Mutations in a minibinder designed against ribosomal RNA small subunit methyltransferase H

Target, a bacterial ribosomal RNA small subunit methyltransferase H: MGEWKGGEITEHIPVLLDEVISFLHPEQKGTYLDCTIGAGGHSREILERIVPGGSLVGIDQDKEMLNLAEKRLKNYGKNLKLIQSDFAHISEIFKKGERFNGILYDLGLCFFQIRQGERGFSFSVDGPLDMRFNQKQELTAFELINKASPEEIRRILRDYGEEYYADRIVSAIIRERKLSPIRTTLQLEKIVFRAVPGKRKRIHPATKTFQALRIAVNKELESLAKTLPEAIKLLRKKGRVAVISFHSLEDRLVKTTFRKFEKSKLIKVITPSPVVATQMERCINPLSRSAKLRVAEKE

Starting binder, 84 residues: SFIDLVREVMREYPPPPELRAQFEQLLRNIQAYRRELKTNPGEARRIKRQILMHKNYIRKILLDYYRENYGEQLEGIRRRLYAN

Computed backbone of the complex, before any changes:
């Protein structure tokens, strides 16, 4: 991780950190689960408040993120356990009756993932069309873009990107891939940029396309739909689940799931309206601008 | 120190009250950090992170204001605000 030692500005600052800590209210002797530990930003603050008697389990699909978390959190040794897994499997991982005082989801990309061009998550650094969280899976963004039918790509862009110009983008992708395979994030960005009409936008024209492909490659919404009910079952009485979403599809899924379980009287919704970042945080950290925090408490 | 530099810049190039209020809040947070440092390290750590974020926020809003209102002096002001 030589590239990650740039160090001159700041460490990655976790989105909505103070809000997460306030709502989860970590206590000594408590047990916590971070289903998206990433580089360990939120988990470090939780661990600081629960040691020496408490414990935290951290999960991530991405081995490189787990390596960063292990390095960052090495001083918490016996109070921390890291697991490489998709959070869709938490009921299987914790089948022996483990329960938690707090569970955290920070959905979306970590700053470090965005900066690694070879991972292909972003067009800001050119790289291969990959986008896999788990690098051992077969499906990549390259295969979707070059081998999926026009109908499938259109469905991905509309359903996962909410892309109004999906038809134009699909036509451009099909035309270009007939000439030669589309191999890199920058190539795809240019194809999308040219296909999207109109003047300059507040959001880069390719943003929704890259989001949609990432969701499709990693089955992100399916995993979220499966994990949220399981997380609620894994909460102790009065335990809380906190979810940070970064786009409307994630937020809608969290909102509807929490409403369903509240109607069944299994949880109480603590945040009827989502918590957003302060003006100060949004100004400093662009990643926080779309963030929405929702919290529920087990009855 | 950052505090002294900002105070000097604001004295020479007075900003609106809202921006001055942000600086006053930063001063209160620094005092809170000092109070918590020895007895509540978790809270002190949180406040220190807020201070860092707040310093960056103050730099940004002051430079935006000065770009609009003191364009010819902007480069000098910029160097002073980022000196440390």
């Amino acid at each position: 991780m030589g590239e990650w030692k740039g160090g001159e500005i700041t460490e990655h600052i976790p989105v909505l950190l103070d809000e997460v800590i306030s709502f989860l209210h970590p206590e000594q002797k408590g047990t916590y689960l971070d289903c998206t530990i990433g580089a360990g930003g939120h988990s470090r603050e939780i661990l600081e408040r629960i040691v020496p008697g408490g414990s935290l389990v951290g999960i991530d699909q991405d081995k490189e993120m787990l390596n960063l978390a292990e390095k960052r959190l090495k001083n918490y040794g016996k109070n921390l356990k890291l697991i490489q897994s998709d959070f869709a499997h938490i009921s299987e991982i914790f089948k022996k009756g483990e329960r938690f005082n707090g569970i955290l989801y920070d959905l979306g990309l970590c700053f470090f993932q965005i900066r690694q061009g070879e991972r292909g998550f972003s067009f800001s650094v050119d790289g291969p069309l990959d986008m896999r969280f788990n690098q051992k899976q077969e499906l990549t963004a390259f295969e979707l873009i070059n081998k999926a039918s026009p109908e499938e790509i259109r469905r991905i862009l509309r359903d996962y990107g909410e892309e109004y110009y999906a038809d134009r983008i699909v036509s451009a992708i099909i035309r270009e891939r007939k000439l030669s395979p589309i191999r890199t994030t920058l190539q795809l960005e240019k194809i999308v940029f040219r296909a999207v009409p109109g003047k300059r936008k507040r959001i880069h024209p390719a943003t929704k396309t890259f989001q949609a492909l990432r969701i499709a490659v990693n089955k992100e919404l399916e995993s979220l739909a499966k994990t949220l009910p399981e997380a609620i079952k894994l909460l102790r009485k009065k335990g809380r689940v906190a979810v940070i979403s970064f786009h409307s599809l994630e937020d809608r899924l969290v909102k509807t799931t929490f409403r369903k379980f509240e109607k069944s009287k299994l949880i109480k919704v603590i945040t009827p309206s989502p918590v957003v970042a302060t003006q100060m945080e949004r100004c400093i950290n662009p990643l926080s601008r779309s963030a929405k925090l929702r919290v529920a408490e087990k009855e | 120190s950052f505090i002294d530099l900002v105070r000097e810049v604001m004295r020479e190039y007075p900003p609106p009250p809202e921006l001055r209020a942000q600086f006053e809040q930063l001063l209160r947070n620094i005092q809170a950090y000092r109070r918590e440092l020895k007895t509540n390290p978790g809270e002190a750590r949180r406040i220190k992170r807020q201070i860092l974020m707040h310093k960056n926020y103050i730099r940004k809003i002051l430079l935006d204001y000065y770009r609009e209102n003191y364009g010819e002096q902007l480069e000098g002001i910029r160097r002073r605000l980022y000196a440390n």

The site is mostly helical and has a charged side and a more nonpolar side. Target D18, R44, E45, E48 and R49 make up the charged side, while target I13, which lies in a loop, joins M280, C283 and I284 on the other. The starting binder meets both with its third helix. Binder R45, R46, R49 and Q50 face the charged region, and binder M53, H54, N56, Y57 and K60 rest against the nonpolar one. The structures here are computed rather than measured, so every effect on binding is a prediction.

Trial 1 combines G71P and Y82M in the binder's fourth helix, where neither original residue keeps a steady contact with the target. Predicted binding is greatly improved, and this design becomes the current lead. The new residues make no steady contact either, but the binder shifts its pose and its loop residue E43 gains a salt bridge to target R49. The benefit may therefore be indirect, and it cannot be assigned to either mutation alone.

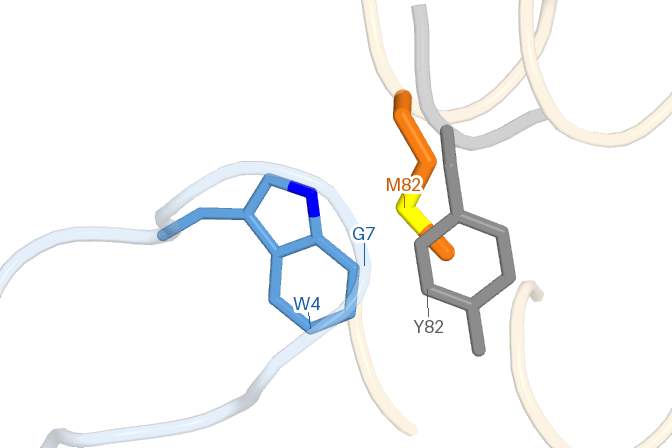
Binder Y82M near target W4 and G7, with the old side chain in gray, the new one in orange and target residues in blue. Each close-up shows one of several predicted models, with close polar atoms joined by dashes; the discussion ignores those that don't recur across predictions.

Trial 2 makes Q50K, replacing a third-helix glutamine that hydrogen-bonds to target D18. The variant comes out ahead in the prediction and is carried forward. K50 forms a salt bridge with the same aspartate, so the likely gain is the charge attraction that a neutral amide cannot supply.

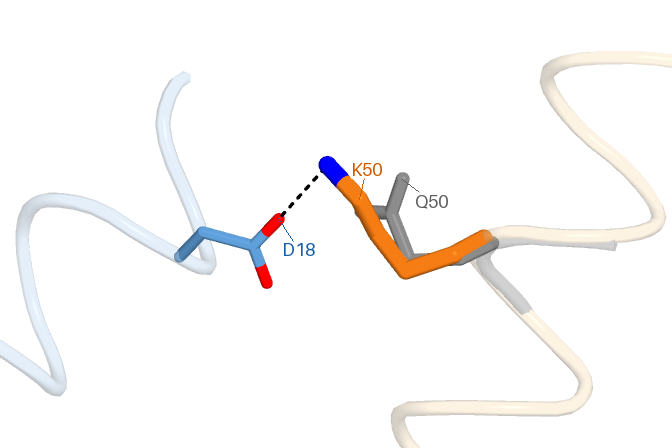
Binder Q50K beside target D18.

Trial 3 introduces R67N farther along the third helix, where the arginine has no steady target contact. Predicted binding is essentially unchanged, and the current lead stays. The asparagine is also out of contact, which suggests that this position contributes little to the interface.

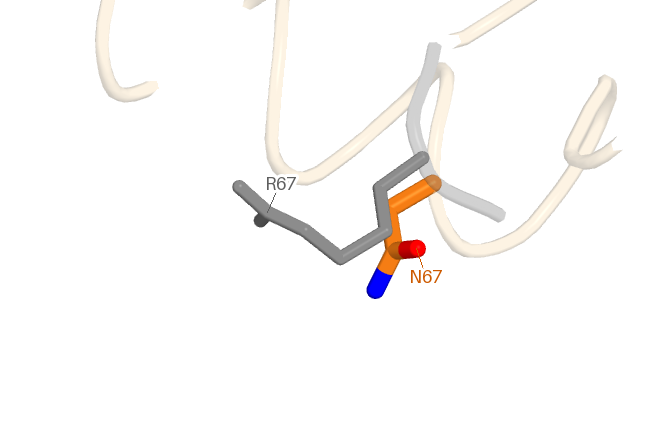
Binder R67N, with no target residue near enough to be drawn.

Trial 4 tests M53Q, at a third-helix methionine that packs against target I284. The result is expected to be a weaker binder and is set aside. The pose shifts, and Q53 lies against target I13 as well as I284. Contact alone does not seem to be enough: a polar amide between isoleucines probably gives up hydrogen bonds to water without finding replacements.

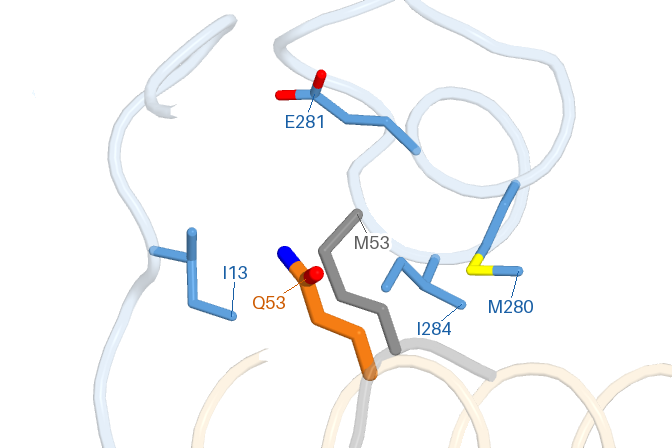
Binder M53Q among target I13, M280, E281 and I284.

Trial 5 reverses a charge with E43K, at the binder loop glutamate that pairs with target R49. Predicted affinity falls sharply, and the mutation is dropped. K43 has no steady target contact, and the pose moves. The likely cause is the lost salt bridge, perhaps compounded by repulsion between lysine and arginine.

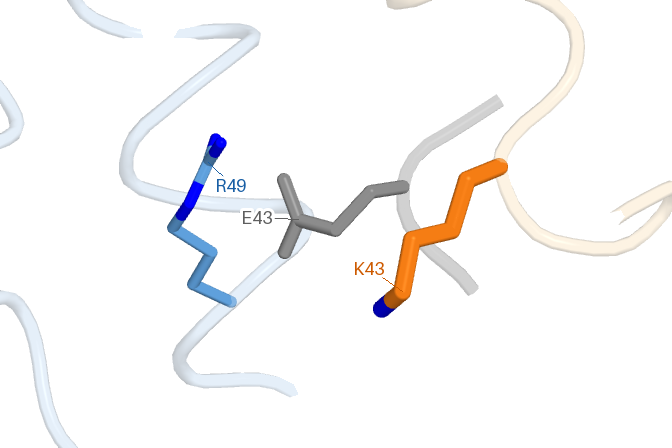
Binder E43K and target R49.

Trial 6 makes N56M in the third helix, where the asparagine only grazes target I284. The mutation is predicted to strengthen binding and joins G71P, Y82M and Q50K in the current lead. With a shift in pose, M56 now packs against I284. A nonpolar side chain plausibly suits the isoleucine surface better than a short amide does.

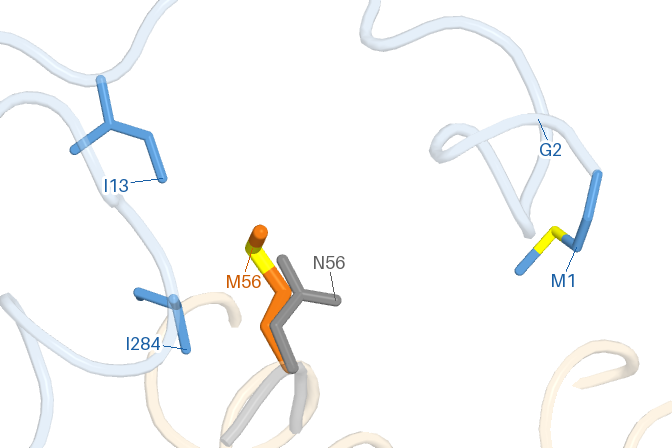
Binder N56M with target M1, G2, I13 and I284.

Trial 7 pairs R45Q with M53F, both in the third helix. In the current lead, binder R45 forms salt bridges with target E45 and E48 and packs against E45 and the like-charged R44, while binder M53 contacts target I13, E281 and I284. The pair comes out far behind in the prediction and is not kept. Q45 merely brushes the glutamates, and F53 retains the isoleucines but loses E281. A new salt bridge from binder R49 to target E45 does not compensate. Losing the charge at position 45 is a plausible cause, although the rigid ring at 53 may also fit poorly.

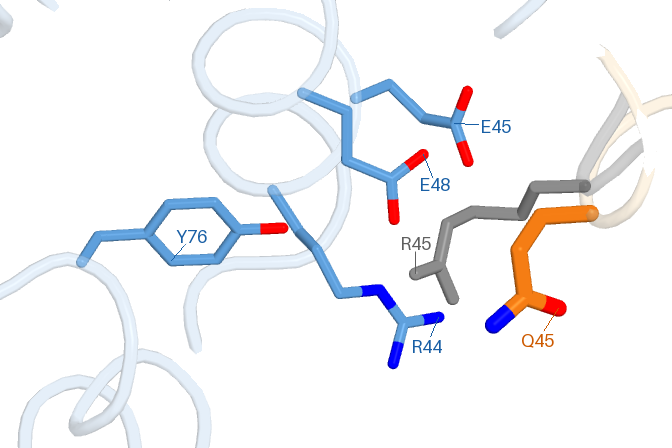
Binder R45Q with target R44, E45, E48 and Y76.

Trial 8 tries M56V, shortening the binder side chain that rests on target I284. Predicted affinity holds about level, so methionine is retained. V56 still packs against I284 and also touches target T10. Nonpolar character thus appears to matter more here than length.

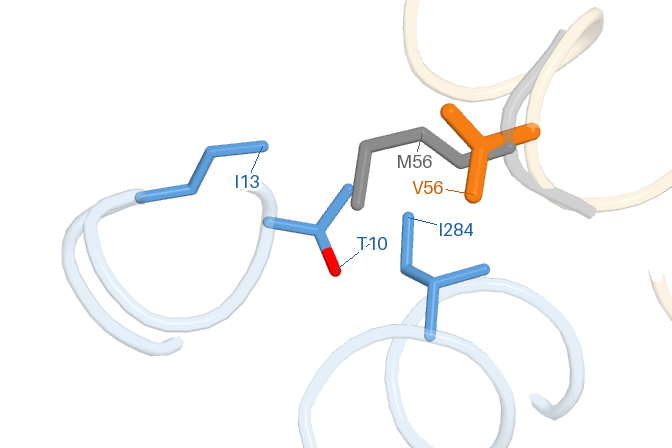
Binder M56V with target T10, I13 and I284.

Trial 9 applies R49V to the binder's third helix, where the arginine packs against target L17 and forms a salt bridge with target D18. This is expected to be a much weaker binder, and the current lead stands. V49 touches target I13 but neither former partner. Arginine probably serves two purposes here, offering its aliphatic stem to the leucine and its charged tip to the aspartate, and valine has neither the reach nor the charge.

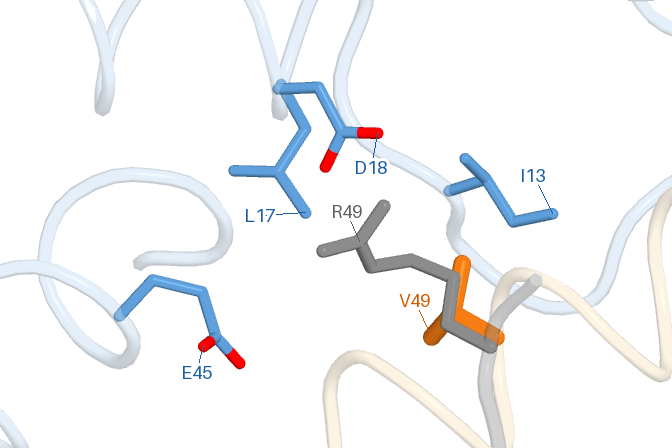
Binder R49V with target I13, L17, D18 and E45.

Trial 10 makes Y57T, at a third-helix tyrosine that lies across target M280, C283 and I284. Predicted binding is greatly reduced, and tyrosine stays. T57 makes only glancing contact with these residues. Binder M53 picks up packing on target M280, and binder R46 is no longer close to the like charge of target R49, but neither change rescues the design. The small threonine likely leaves uncovered a surface that the broad ring buries.

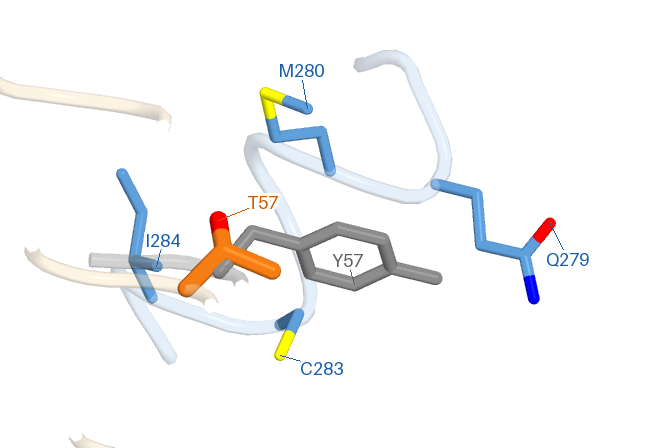
Binder Y57T with target Q279, M280, C283 and I284.

Trial 11 combines G42D and R45F. Binder G42, in a loop, just brushes target E48, while binder R45 bridges to target E45 and E48. Together the mutations are predicted to weaken binding, and both are discarded. D42 has no steady contact, and F45 packs against target R44 and E48 without any salt bridge. As in trial 7, a loss accompanies removal of this arginine, but the second mutation prevents firm attribution, since an aspartate near E48 could itself be unfavorable.

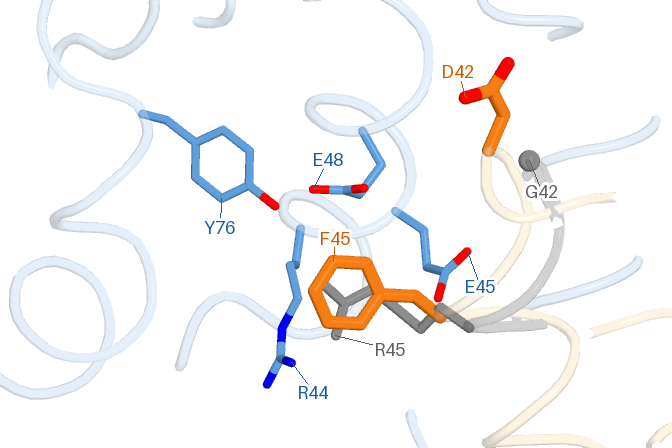
Binder R45F and G42D with target R44, E45, E48 and Y76.

Trial 12 introduces K50Q and M56Q, altering the binder's salt bridge to target D18 and its packing on target I284. Predicted affinity falls, so the current lead is kept. Q50 returns to a hydrogen bond with D18. Q56 leaves I284 and hydrogen-bonds to target T10 and the backbone of target G7, while binder R49 gains a salt bridge to target E45. Trial 2 suggests that reverting position 50 could account for the decline, leaving the effect of Q56 uncertain.

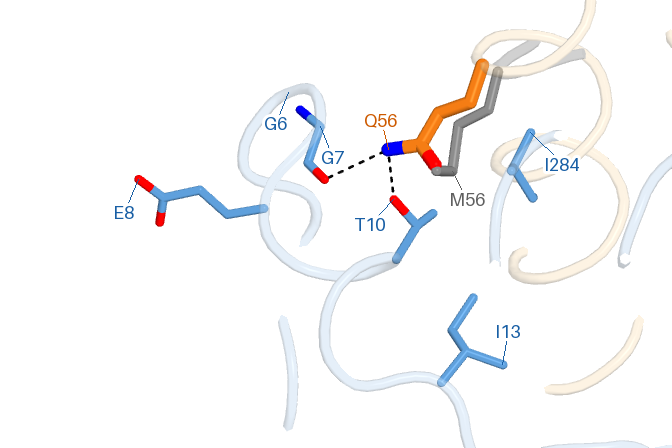
Binder M56Q with target G6, G7, E8, T10, I13 and I284.

Trial 13 tests R78D, a charge reversal at a fourth-helix position with no steady target contact. The variant comes out about even in the prediction and is not adopted. D78 likewise stays clear of the target. Binder L52, K55 and M56 gain packing against target W4, with no evident net benefit.

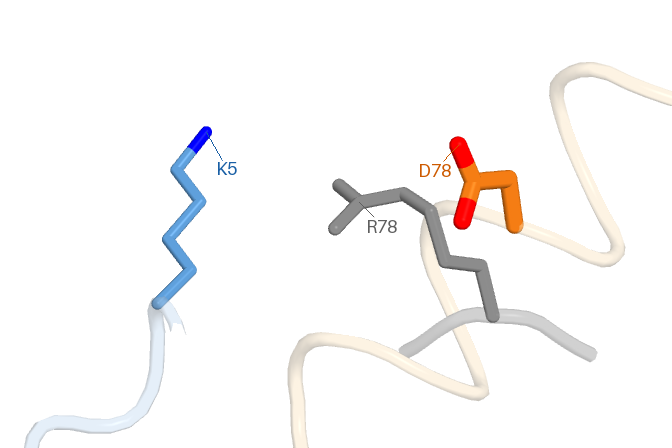
Binder R78D near target K5.

Trial 14 joins R46Y and K60P in the third helix. Binder R46 sits close to the like-charged target R49, and binder K60 packs against target C283. The combination is predicted to weaken binding substantially and is set aside. Y46 only skims target D18 and R49, P60 contacts target W4 in place of C283, and binder R45 loses its packing on target R44. Proline lacks a backbone amide hydrogen and may distort the binding helix, but the two mutations are not tested separately.

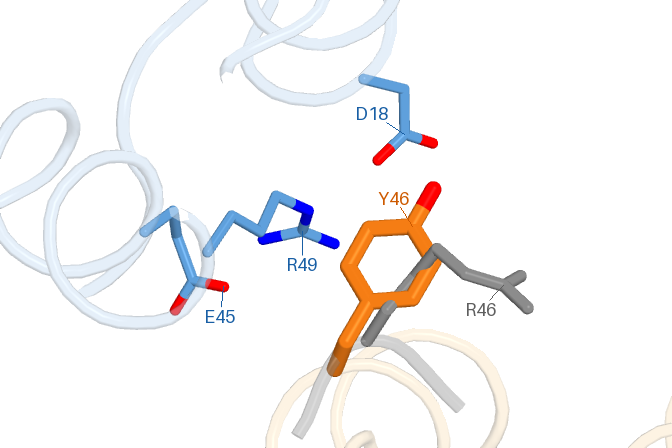
Binder R46Y with target D18, E45 and R49.

Trial 15 makes R67M, at the third-helix arginine that has no steady target partner. Predicted binding is about the same, and the current lead remains. M67 makes no steady contact either. Together with R67N, this suggests that the position tolerates charged, polar and nonpolar side chains.

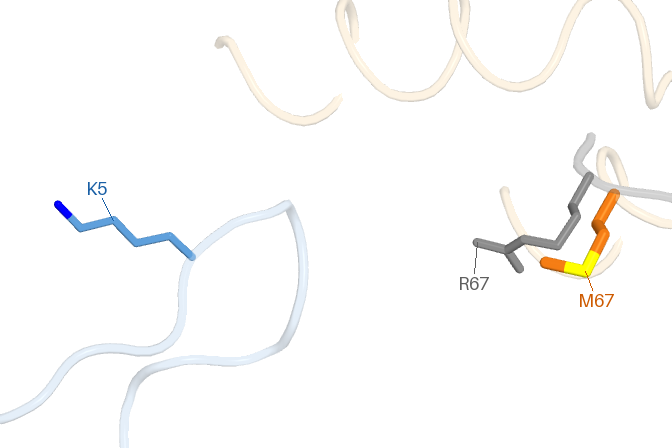
Binder R67M near target K5.

The best design overall is that of trial 6, carrying Q50K, N56M, G71P and Y82M. Its modeled interface is confident, and it is expected to be a much stronger binder than the starting design.

Final binder: SFIDLVREVMREYPPPPELRAQFEQLLRNIQAYRRELKTNPGEARRIKRKILMHKMYIRKILLDYYRENYPEQLEGIRRRLMAN

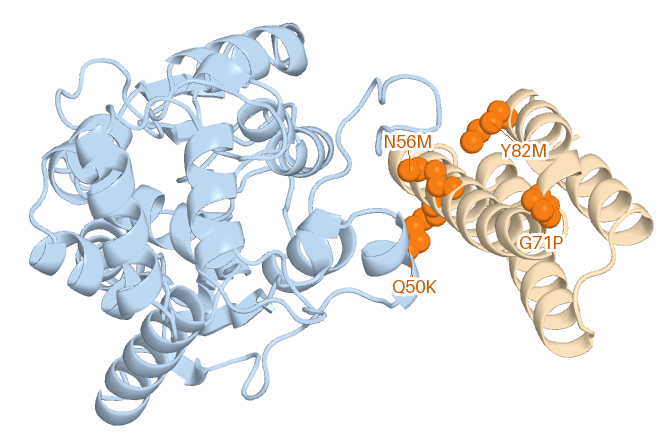
The whole final complex, with the target in pale blue, the binder in pale orange and side chains that differ from the start as orange spheres.

The predictions favor a binder whose third helix matches both sides of the site. On the charged side, they favor an acidic residue at binder 43 for target R49, a long basic residue at binder 49 for target L17 and D18, and lysine at binder 50 for D18. Arginine at binder 45, facing target E45 and E48, also appears useful, although that evidence comes only from paired mutations. On the nonpolar side, they favor methionine at binder 53, methionine or valine at 56, and a large ring such as tyrosine at 57, together covering target I13, M280, C283 and I284. P71 and M82 are favored as a pair despite making no steady contact, while positions 67 and 78 seem permissive. The changes to avoid are a positive charge at binder 43, small side chains at 49 or 57, a polar amide at 53 and, more tentatively, proline within the binding helix.